# Shaping a nanobody against a bacterial GIY-YIG nuclease family protein

Our target was a bacterial protein of the GIY-YIG nuclease family, possibly just one domain of it. The site was a mostly helical surface near its C-terminal end, and the binder was a 112-residue nanobody. Every structure and binding outcome here was computed rather than measured.

Target sequence: MADQDLMMVREIANELGRSKSHIHRVVERLGIEILKQKGERTRGQIAHFIRADDYPRILEDLTPSSDEESAHEALHGTGSFYLICLEPDLDPNRFKVGFGADVNERLRRHKTSAPFARIIKTWPCKALWEKTAIDCVSQGCERLHTEVFRAENIGDVLGRGDSFFGLMPEPMDSEP

Starting nanobody: EVQLVESGGGLVQAGGSLRLSCVASGITFGNYLSAWYRQPPGNERDWVATISDGKSVYADSVKGRFTVSRDNAKNTLYLQMNSLEPEDTATYYCWDGQNDIWGQGTLVTVSS

The predicted pose of the binder on its target:
Amino acid sequence: MADQDLMMVREIANELGRSKSHIHRVVERLGIEILKQKGERTRGQIAHFIRADDYPRILEDLTPSSDEESAHEALHGTGSFYLICLEPDLDPNRFKVGFGADVNERLRRHKTSAPFARIIKTWPCKALWEKTAIDCVSQGCERLHTEVFRAENIGDVLGRGDSFFGLMPEPMDSEP
Amino acid sequence: EVQLVESGGGLVQAGGSLRLSCVASGITFGNYLSAWYRQPPGNERDWVATISDGKSVYADSVKGRFTVSRDNAKNTLYLQMNSLEPEDTATYYCWDGQNDIWGQGTLVTVSS
């Protein structure tokens, strides 16, 4: 009865093709109560459940409008600030900057449209630092697109990046 | 409740100086990254300076004229603005990099 009215968050995440942490953030945003249970269904481990009556609310919230959740995660995540040169041999002063939790995965995606793209440098970074870091390193550069710039000298961009990220110790995840 | 409150803006003649203050409540500036931005009339918000743990970087347009500092005992971020120019006319905003919180701004007007 009560157990049949409960849905395990891990199983919901798997069914919807989302991470458990994503489902937890949706549940928190919607004010849905998390129930902690253990028993035979969980092999004696504590697991997180929601009421089955709340599942449709999760489905509705996840309908193609997850941009706000992705932005929230980007604001609070830890990762790397990257400087990528899109055409290093032909146009070495045209570069892209940004933040990503997995810069190599980010580079692989960019190589679909820019096959010669190369990471020039990365710095440890928190998501909230990205905007002010971009503002610092891109000073005096021509903006070509939202995340793409042309410098007069890419060495100046590198120097600004080194100066900016030299302001702070490494992110909390890299220092105990 | 986390809040940032800027003050110290006003009307000043070119060549003059002002010191802006940003008092934080509900958070501690401490060793967290903080910044000043400004929004000139009719334009987008521009980055001015960033400070972390007593070190700072500046936009080229203000370097050598503006100094950002922090007084942890008063939980206050400062922007000392010297040799002001009419192009420095803007609403100045304080930003907290831990919580992505902005103040309401303080207006600086620099007359010729």
């Amino acid at each position: 009865m009560a157990d049949q009215d409960l849905m395990m968050v891990r199983e919901i995440a798997n069914e919807l093709g989302r991470s458990k942490s994503h489902i937890h953030r949706v549940v928190e945003r919607l004010g849905i109560e998390i129930l902690k249970q253990k028993g035979e269904r969980t092999r004696g481990q504590i697991a997180h459940f929601i009421r089955a009556d709340d599942y449709p609310r999760i489905l509705e919230d996840l309908t193609p409008s997850s941009d706000e959740e992705s932005a929230h995660e980007a604001l609070h995540g830890t990762g790397s600030f990257y400087l990528i040169c899109l055409e290093p041999d032909l146009d070495p002063n045209r570069f892209k900057v940004g933040f990503g939790a997995d810069v190599n995965e980010r580079l692989r995606r960019h190589k679909t449209s820019a096959p010669f793209a190369r990471i020039i440098k990365t710095w440890p970074c928190k998501a909230l630092w990205e905007k002010t870091a971009i503002d610092c390193v891109s000073q005096g550069c021509e903006r070509l697109h939202t995340e793409v710039f042309r410098a007069e000298n890419i060495g100046d961009v590198l120097g600004r990046g080194d100066s900016f990220f030299g302001l702070m110790p490494e992110p909390m995840d890299s220092e105990p | 409740e986390v809040q940032l409150v800027e003050s110290g803006g006003g009307l000043v003649q070119a060549g003059g100086s002002l010191r802006l203050s940003c008092v934080a409540s509900g958070i501690t500036f401490g060793n967290y990254l903080s910044a000043w931005y400004r929004q000139p009339p009719g334009n987008e918000r521009d980055w001015v300076a960033t400070i972390s743990d007593g070190k700072s970087v500046y936009a080229d347009s203000v370097k050598g004229r503006f100094t950002v500092s922090r007084d942890n005992a008063k939980n206050t971020l400062y922007l000392q603005m010297n040799s002001l120019e009419p192009e420095d006319t803007a609403t100045y905003y304080c930003w907290d990099g831990q919580n992505d919180i902005w103040g309401q701004g303080t207006l600086v007007t620099v007359s010729s």

Numbering runs sequentially along each chain, not by an antibody scheme. At the start, the nanobody's framework residues Tyr37 and Trp47 hydrogen-bonded to target Asp135 and Thr132, respectively. From CDR1, Leu33 rested on target Trp129, while CDR2 reached Thr132, Phe164 and Leu167.

Each round made swaps in the parent sequence, the best design up to that point. Swapped residues always belong to the nanobody, and the residues they touch belong to the target.

## Round 1: Val57Ile/Gln98Glu

Val57 in CDR2 lay against Phe164 and Leu167, while Gln98 in CDR3 only grazed Leu128. The pair was predicted to be tolerated, with no real gain, so the parent stayed. Isoleucine kept valine's contacts and added Ser163, and glutamate remained peripheral.

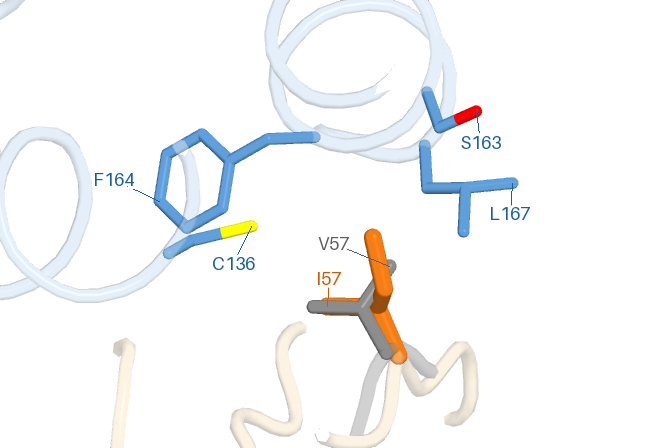
Val57Ile beside target Ser163, Phe164 and Leu167, with the old side chain gray, the new one orange and target residues blue. Only one of the repeated predictions is pictured each time, with dashes for its possible hydrogen bonds; the description keeps to bonds found in a majority of the models.

## Round 2: Ser52Phe/Gly97Ala

Ser52 in CDR2 hardly reached Met168, and Gly97 in CDR3 brushed Leu128. The modelled interaction got stronger, and both swaps were carried forward.

Phe52 settled against Met168 and Pro169, and the nanobody's Asp60 gained a salt bridge to target Arg160. Ala97 stayed marginal. An aromatic ring covering nonpolar methionine and proline seemed the likelier cause, although neither swap was tested alone.

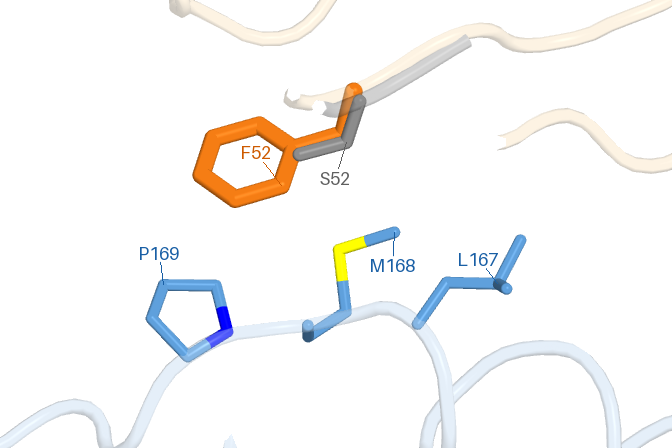
Ser52Phe near target Leu167, Met168 and Pro169.

## Round 3: Ala35Pro/Thr50Asp/Ser56Tyr

Thr50 in CDR2 hydrogen-bonded to Thr132 and touched Phe164. Ala35 in CDR1 skimmed Thr132, and Ser56 in CDR2 skimmed Leu167. The combination was predicted to be severely damaging, leaving no reliable complex. Proline may have distorted its strand, or aspartate may have put a charge against a nonpolar surface.

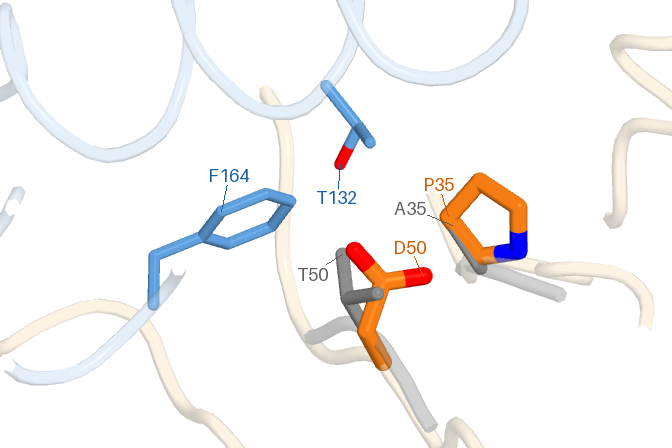
Thr50Asp and Ala35Pro, overlaid on the parent's pose, with target Thr132 and Phe164.

## Round 4: Val57Phe/Ala59Ser/Ala97Tyr

Val57 sat on Phe164 and Leu167, while Ala59 in CDR2 and Ala97 lightly touched Gln139 and Leu128, respectively. The modelled interaction became far weaker, and the binder could not be placed with confidence. Either new ring might have crowded the interface.

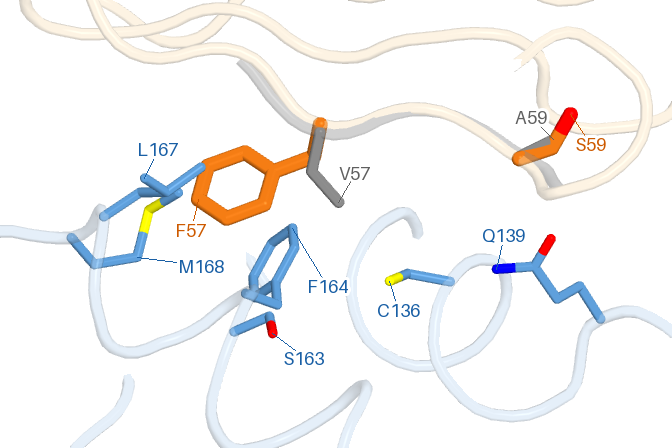
Val57Phe and Ala59Ser, overlaid on the parent's pose, near target Gln139, Phe164 and Leu167.

## Round 5: Phe52Trp

Phe52 covered Met168 and Pro169. Enlarging it was predicted to be damaging, and the parent was kept. Tryptophan held both contacts and reached Trp129, but the binder moved and its Leu33 lost Met168. The bigger ring apparently came at the expense of neighbouring packing.

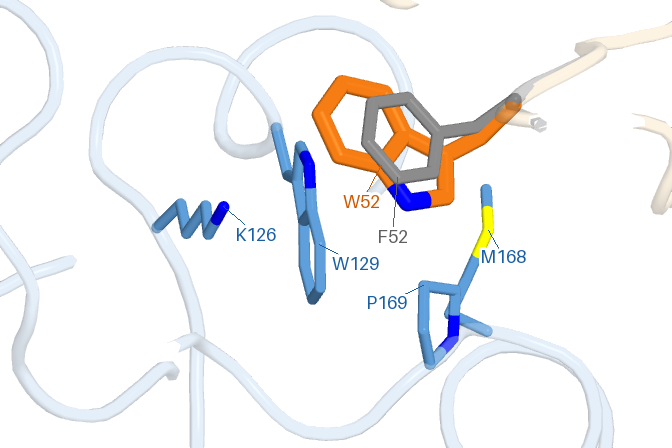
Phe52Trp, with the parent overlaid on the new pose, beside target Trp129, Met168 and Pro169.

## Round 6: Thr50Trp

Thr50 lay in the middle of the interface, against Thr132 and Phe164. With this swap alone, the modelled interaction got much weaker, and no dependable pose emerged. There was probably no room for an indole where a small threonine had fitted.

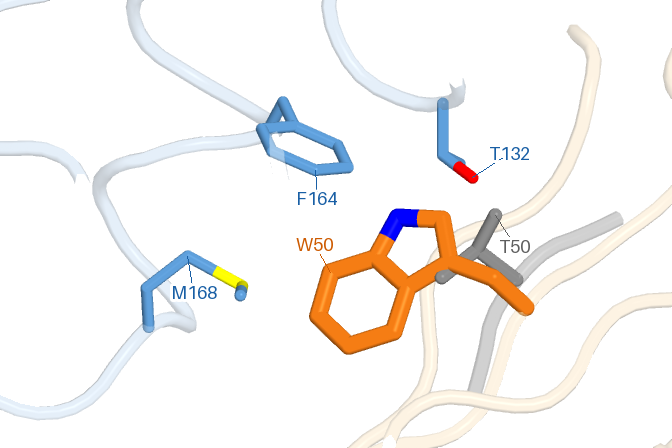
Thr50Trp near target Thr132, Phe164 and Met168.

## Round 7: Thr50Arg/Phe52Arg/Tyr58His

Thr50 met Thr132 and Phe164, Phe52 met Met168 and Pro169, and Tyr58 in CDR2 just brushed Gln139. These swaps were predicted to be highly damaging, with no credible docking. Long, charged arginines plausibly suited this largely nonpolar patch poorly, though no single swap could be blamed.

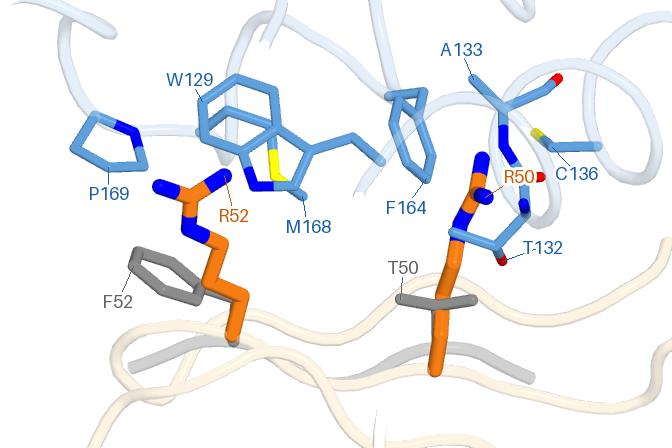
Phe52Arg and Thr50Arg, overlaid on the parent's pose, among target Trp129, Thr132, Phe164, Met168 and Pro169.

## Round 8: Val57Ile/Gln98Glu/Asp100Trp

Val57 still touched Phe164 and Leu167, Gln98 grazed Leu128, and Asp100 in CDR3 had no lasting partner. The trio was predicted to be advantageous and became the parent sequence.

Trp100 lay against Leu75 and Lys131. Ile57 added Ser163 and Glu98 stayed at the edge, while the nanobody's Thr50 lost Phe164. Since the other two swaps had made little difference in round 1, tryptophan was the probable contributor. Its broad ring can shelter the hydrocarbon stretch of a lysine.

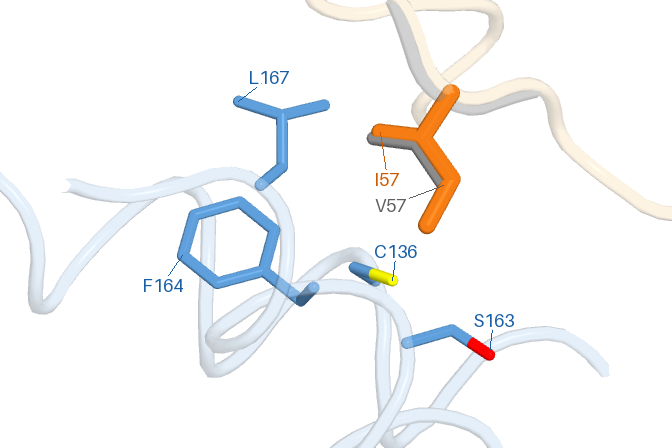
Val57Ile, with the parent overlaid on the new pose, beside target Ser163, Phe164 and Leu167.

## Round 9: Ile57Arg/Asn99Ala/Trp100Tyr

Ile57 contacted Ser163, Phe164 and Leu167, and Trp100 contacted Leu75 and Lys131. Asn99 in CDR3 had no regular partner. The modelled interaction weakened sharply, and the binder's position became uncertain. Arginine on the Phe164 and Leu167 patch was a reasonable suspect, as was the smaller ring at 100.

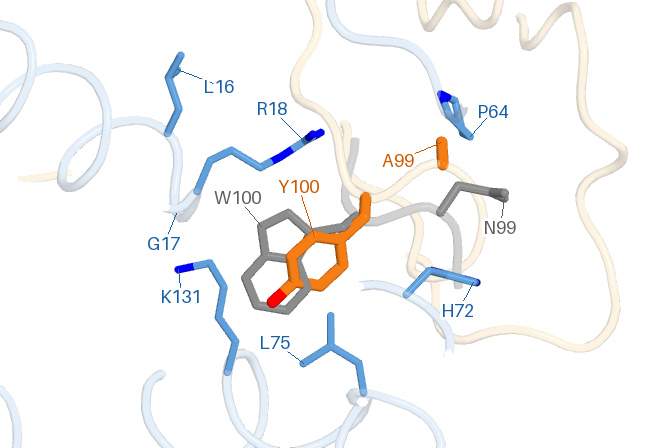
Trp100Tyr and Asn99Ala, overlaid on the parent's pose, near target His72, Leu75 and Lys131.

## Round 10: Glu98Arg

Glu98 made only glancing contact with His76 and Leu128. Reversing its charge was predicted to be tolerated, and the parent stayed. The binder repositioned, with Arg98 making a backbone hydrogen bond to Ser21 and touching Pro176, which the nanobody's Tyr32 also reached. These new contacts brought no clear benefit, suggesting a permissive edge position.

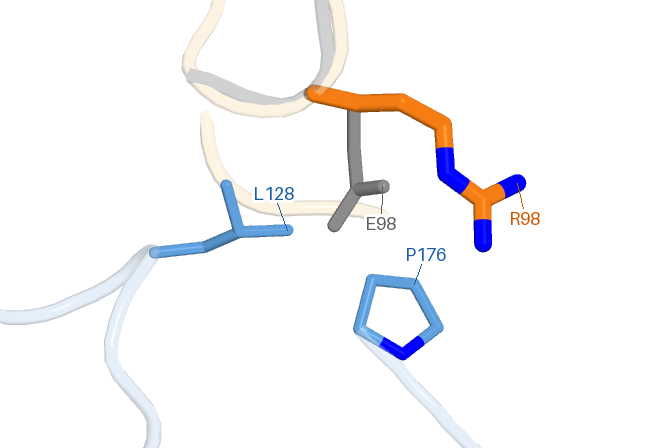
Glu98Arg, with the parent overlaid on the new pose, near target Leu128 and Pro176.

## Round 11: Tyr58Ser

In this parent, Tyr58 had no consistent contact with the target. The swap was predicted to be advantageous and was carried forward.

Ser58 made no consistent contact either, while the nanobody's Thr50 traded its hydrogen bond to Thr132 for simple packing. The contacts did not explain the gain, which may have been indirect.

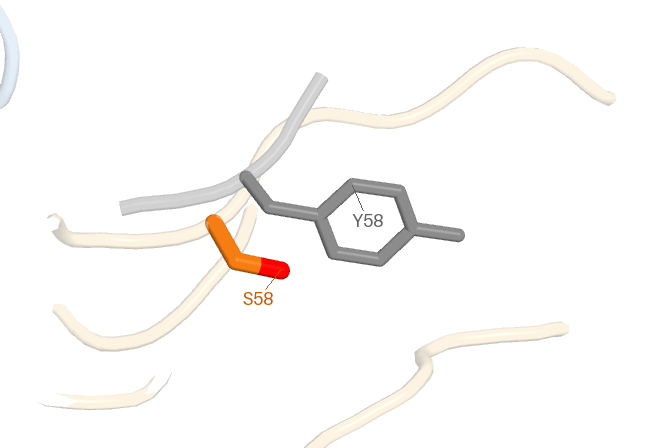
Tyr58Ser, with no target residue close enough to be drawn.

## Round 12: Phe52Tyr/Asp53Gly/Trp100Asp

By now Phe52 spanned Trp129, Met168 and Pro169, and Trp100 leaned on Lys131. Asp53 in CDR2 had no steady partner. The modelled interaction got weaker, so the parent remained.

Tyr52 kept only Met168, and neither Gly53 nor Asp100 engaged the target. The nanobody's Trp47 and Thr50 gained hydrogen bonds to Thr132, and its Tyr37 reached Lys131, but these apparently could not replace the lost aromatic packing.

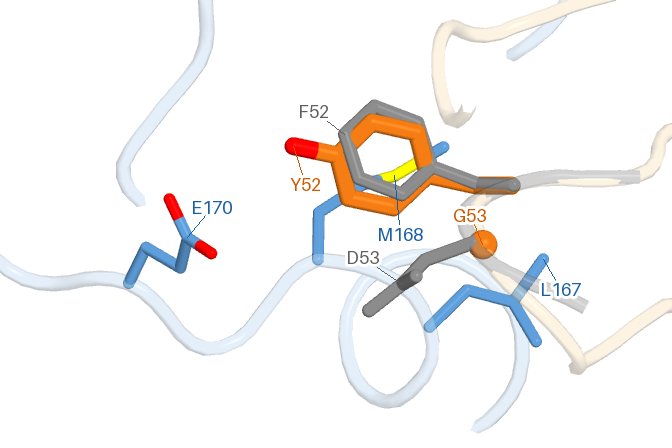
Phe52Tyr and Asp53Gly, with the parent overlaid on the new pose, near target Leu167, Met168 and Glu170.

## Round 13: Phe52Glu

Here Phe52, still against Trp129, Met168 and Pro169, was changed alone. Glutamate was predicted to be very damaging and gave no trustworthy complex. It removed the ring and introduced a carboxylate, which is probably costly to bury against these nonpolar side chains.

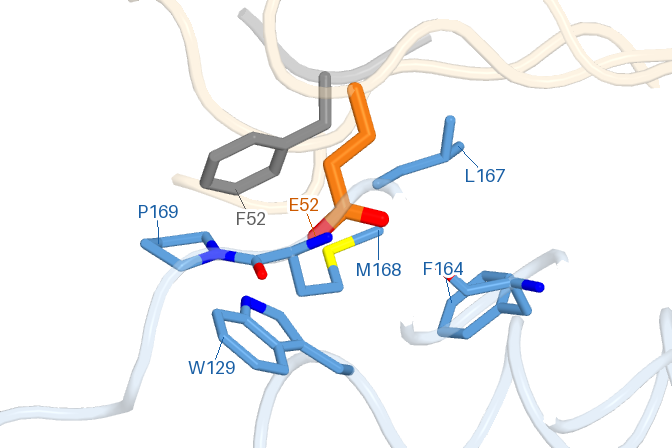
Phe52Glu, overlaid on the parent's pose, among target Trp129, Met168 and Pro169.

## Round 14: Leu33Val/Ile57Leu/Trp100Leu

Leu33 nestled among Trp129, Thr132, Phe164 and Met168. Ile57 touched Phe164 and Leu167, and Trp100 touched Lys131. The set was predicted to be damaging and was dropped.

In a shifted pose, Val33 retained only Met168, Leu57 met Ser163 and Phe164, and Leu100 met Leu128. The nanobody's Phe52 lost Trp129 and its Lys55 lost Leu167, although its Tyr37 and Thr50 gained contacts. All the replacements were hydrophobic, so size and shape seemed to matter too.

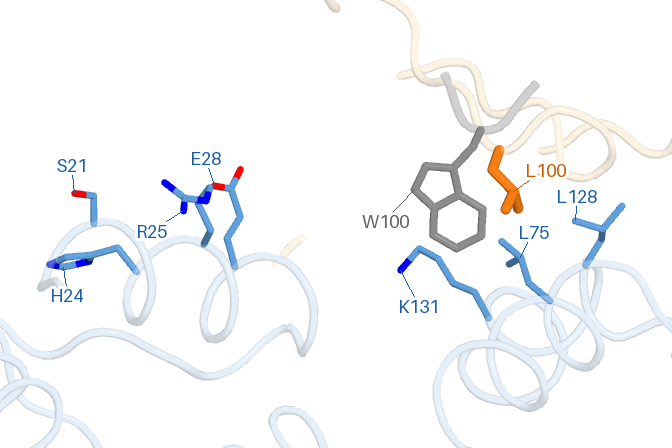
Trp100Leu near target Leu75, Leu128 and Lys131.

## Round 15: Tyr32Gly/Ile57Val/Trp100Asp

Tyr32 in CDR1 had no stable target contact, whereas Ile57 covered Phe164 and Leu167 and Trp100 covered Lys131. The result was a weaker modelled interaction, and the parent stood.

Val57 kept both contacts, but Gly32 and Asp100 held nothing. The nanobody's Phe52 and Lys55 again lost Trp129 and Leu167, while its Trp47 and Thr50 regained hydrogen bonds to Thr132. As in round 12, losing Trp100 was a plausible cause.

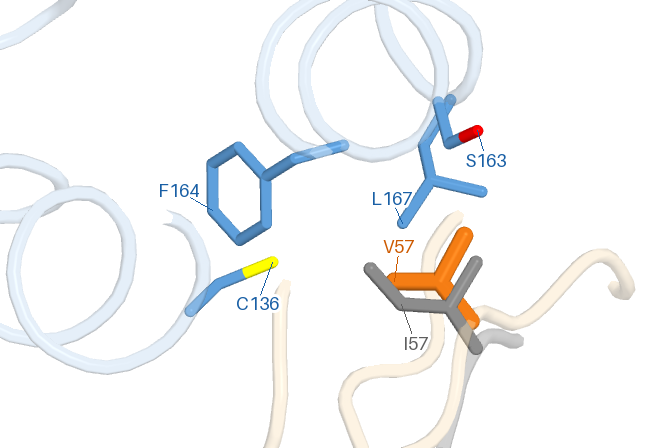
Ile57Val beside target Ser163, Phe164 and Leu167.

## Round 16: Leu33Val/Ile57Val/Glu98Gln

Leu33 bridged Trp129, Thr132, Phe164 and Met168, Ile57 lay on Phe164 and Leu167, and Glu98 grazed Leu128. Together the swaps were predicted to be strongly damaging.

Val33 reached only Trp129, while Val57 and Gln98 preserved their predecessors' contacts and the nanobody's Thr50 picked up Phe164. Those two swaps reversed the neutral pair from round 1, so suspicion fell on valine being too short at 33.

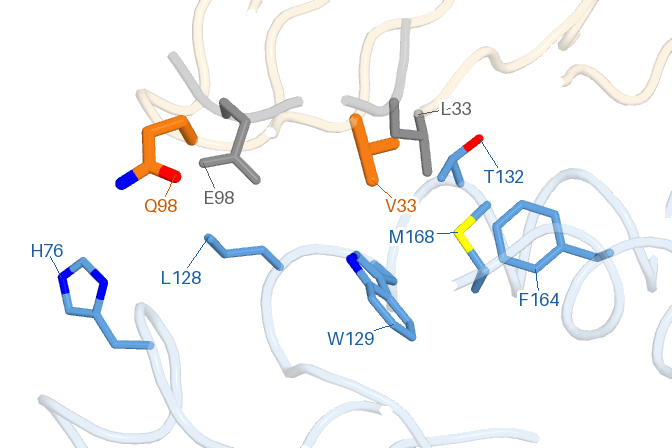
Leu33Val and Glu98Gln with target Leu128, Trp129, Thr132, Phe164 and Met168.

## What this target wants from a binder

The best design came from round 11 and carried Ser52Phe/Val57Ile/Tyr58Ser/Gly97Ala/Gln98Glu/Asp100Trp. Its modelled interaction was far stronger than the starting one, and its interface was confidently predicted.

Final nanobody: EVQLVESGGGLVQAGGSLRLSCVASGITFGNYLSAWYRQPPGNERDWVATIFDGKSISADSVKGRFTVSRDNAKNTLYLQMNSLEPEDTATYYCWDAENWIWGQGTLVTVSS

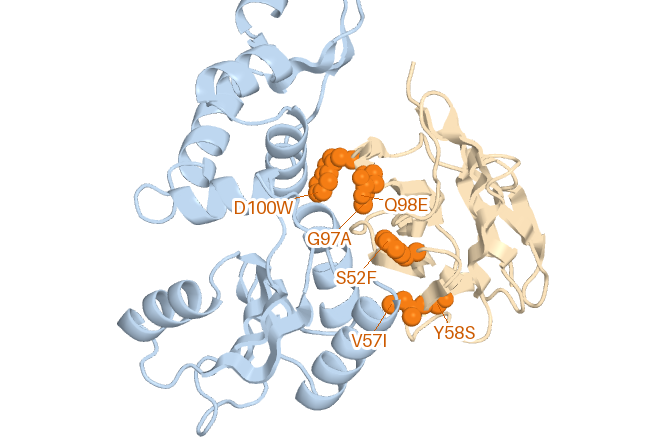
The final complex, with the target pale blue, the nanobody pale orange and the side chains that differ from the start as orange spheres.

The predictions favored a closely fitted hydrophobic centre. That meant leucine at nanobody position 33 and phenylalanine at 52 over target Trp129 and Met168, with isoleucine or valine at 57 against Phe164 and Leu167. Position 50 suited a small threonine beside Thr132, even without its hydrogen bond.

Around that centre, the favored design set Trp95, Trp100 and Trp102 against target Lys131, and Trp47 against Asp135 and Cys136. Polar anchors ran from nanobody Tyr37 to Asp135, and from nanobody Asp60 to Gln139 and Arg160, though these residues were never swapped. Serine was preferred to tyrosine at 58, and position 98 accepted either charge.

The clearest things the predictions argued against were tryptophan at 50 or 52 and glutamate at 52. Combined swaps also cautioned against charge at 50 or 57, shortening Leu33 and giving up Trp100.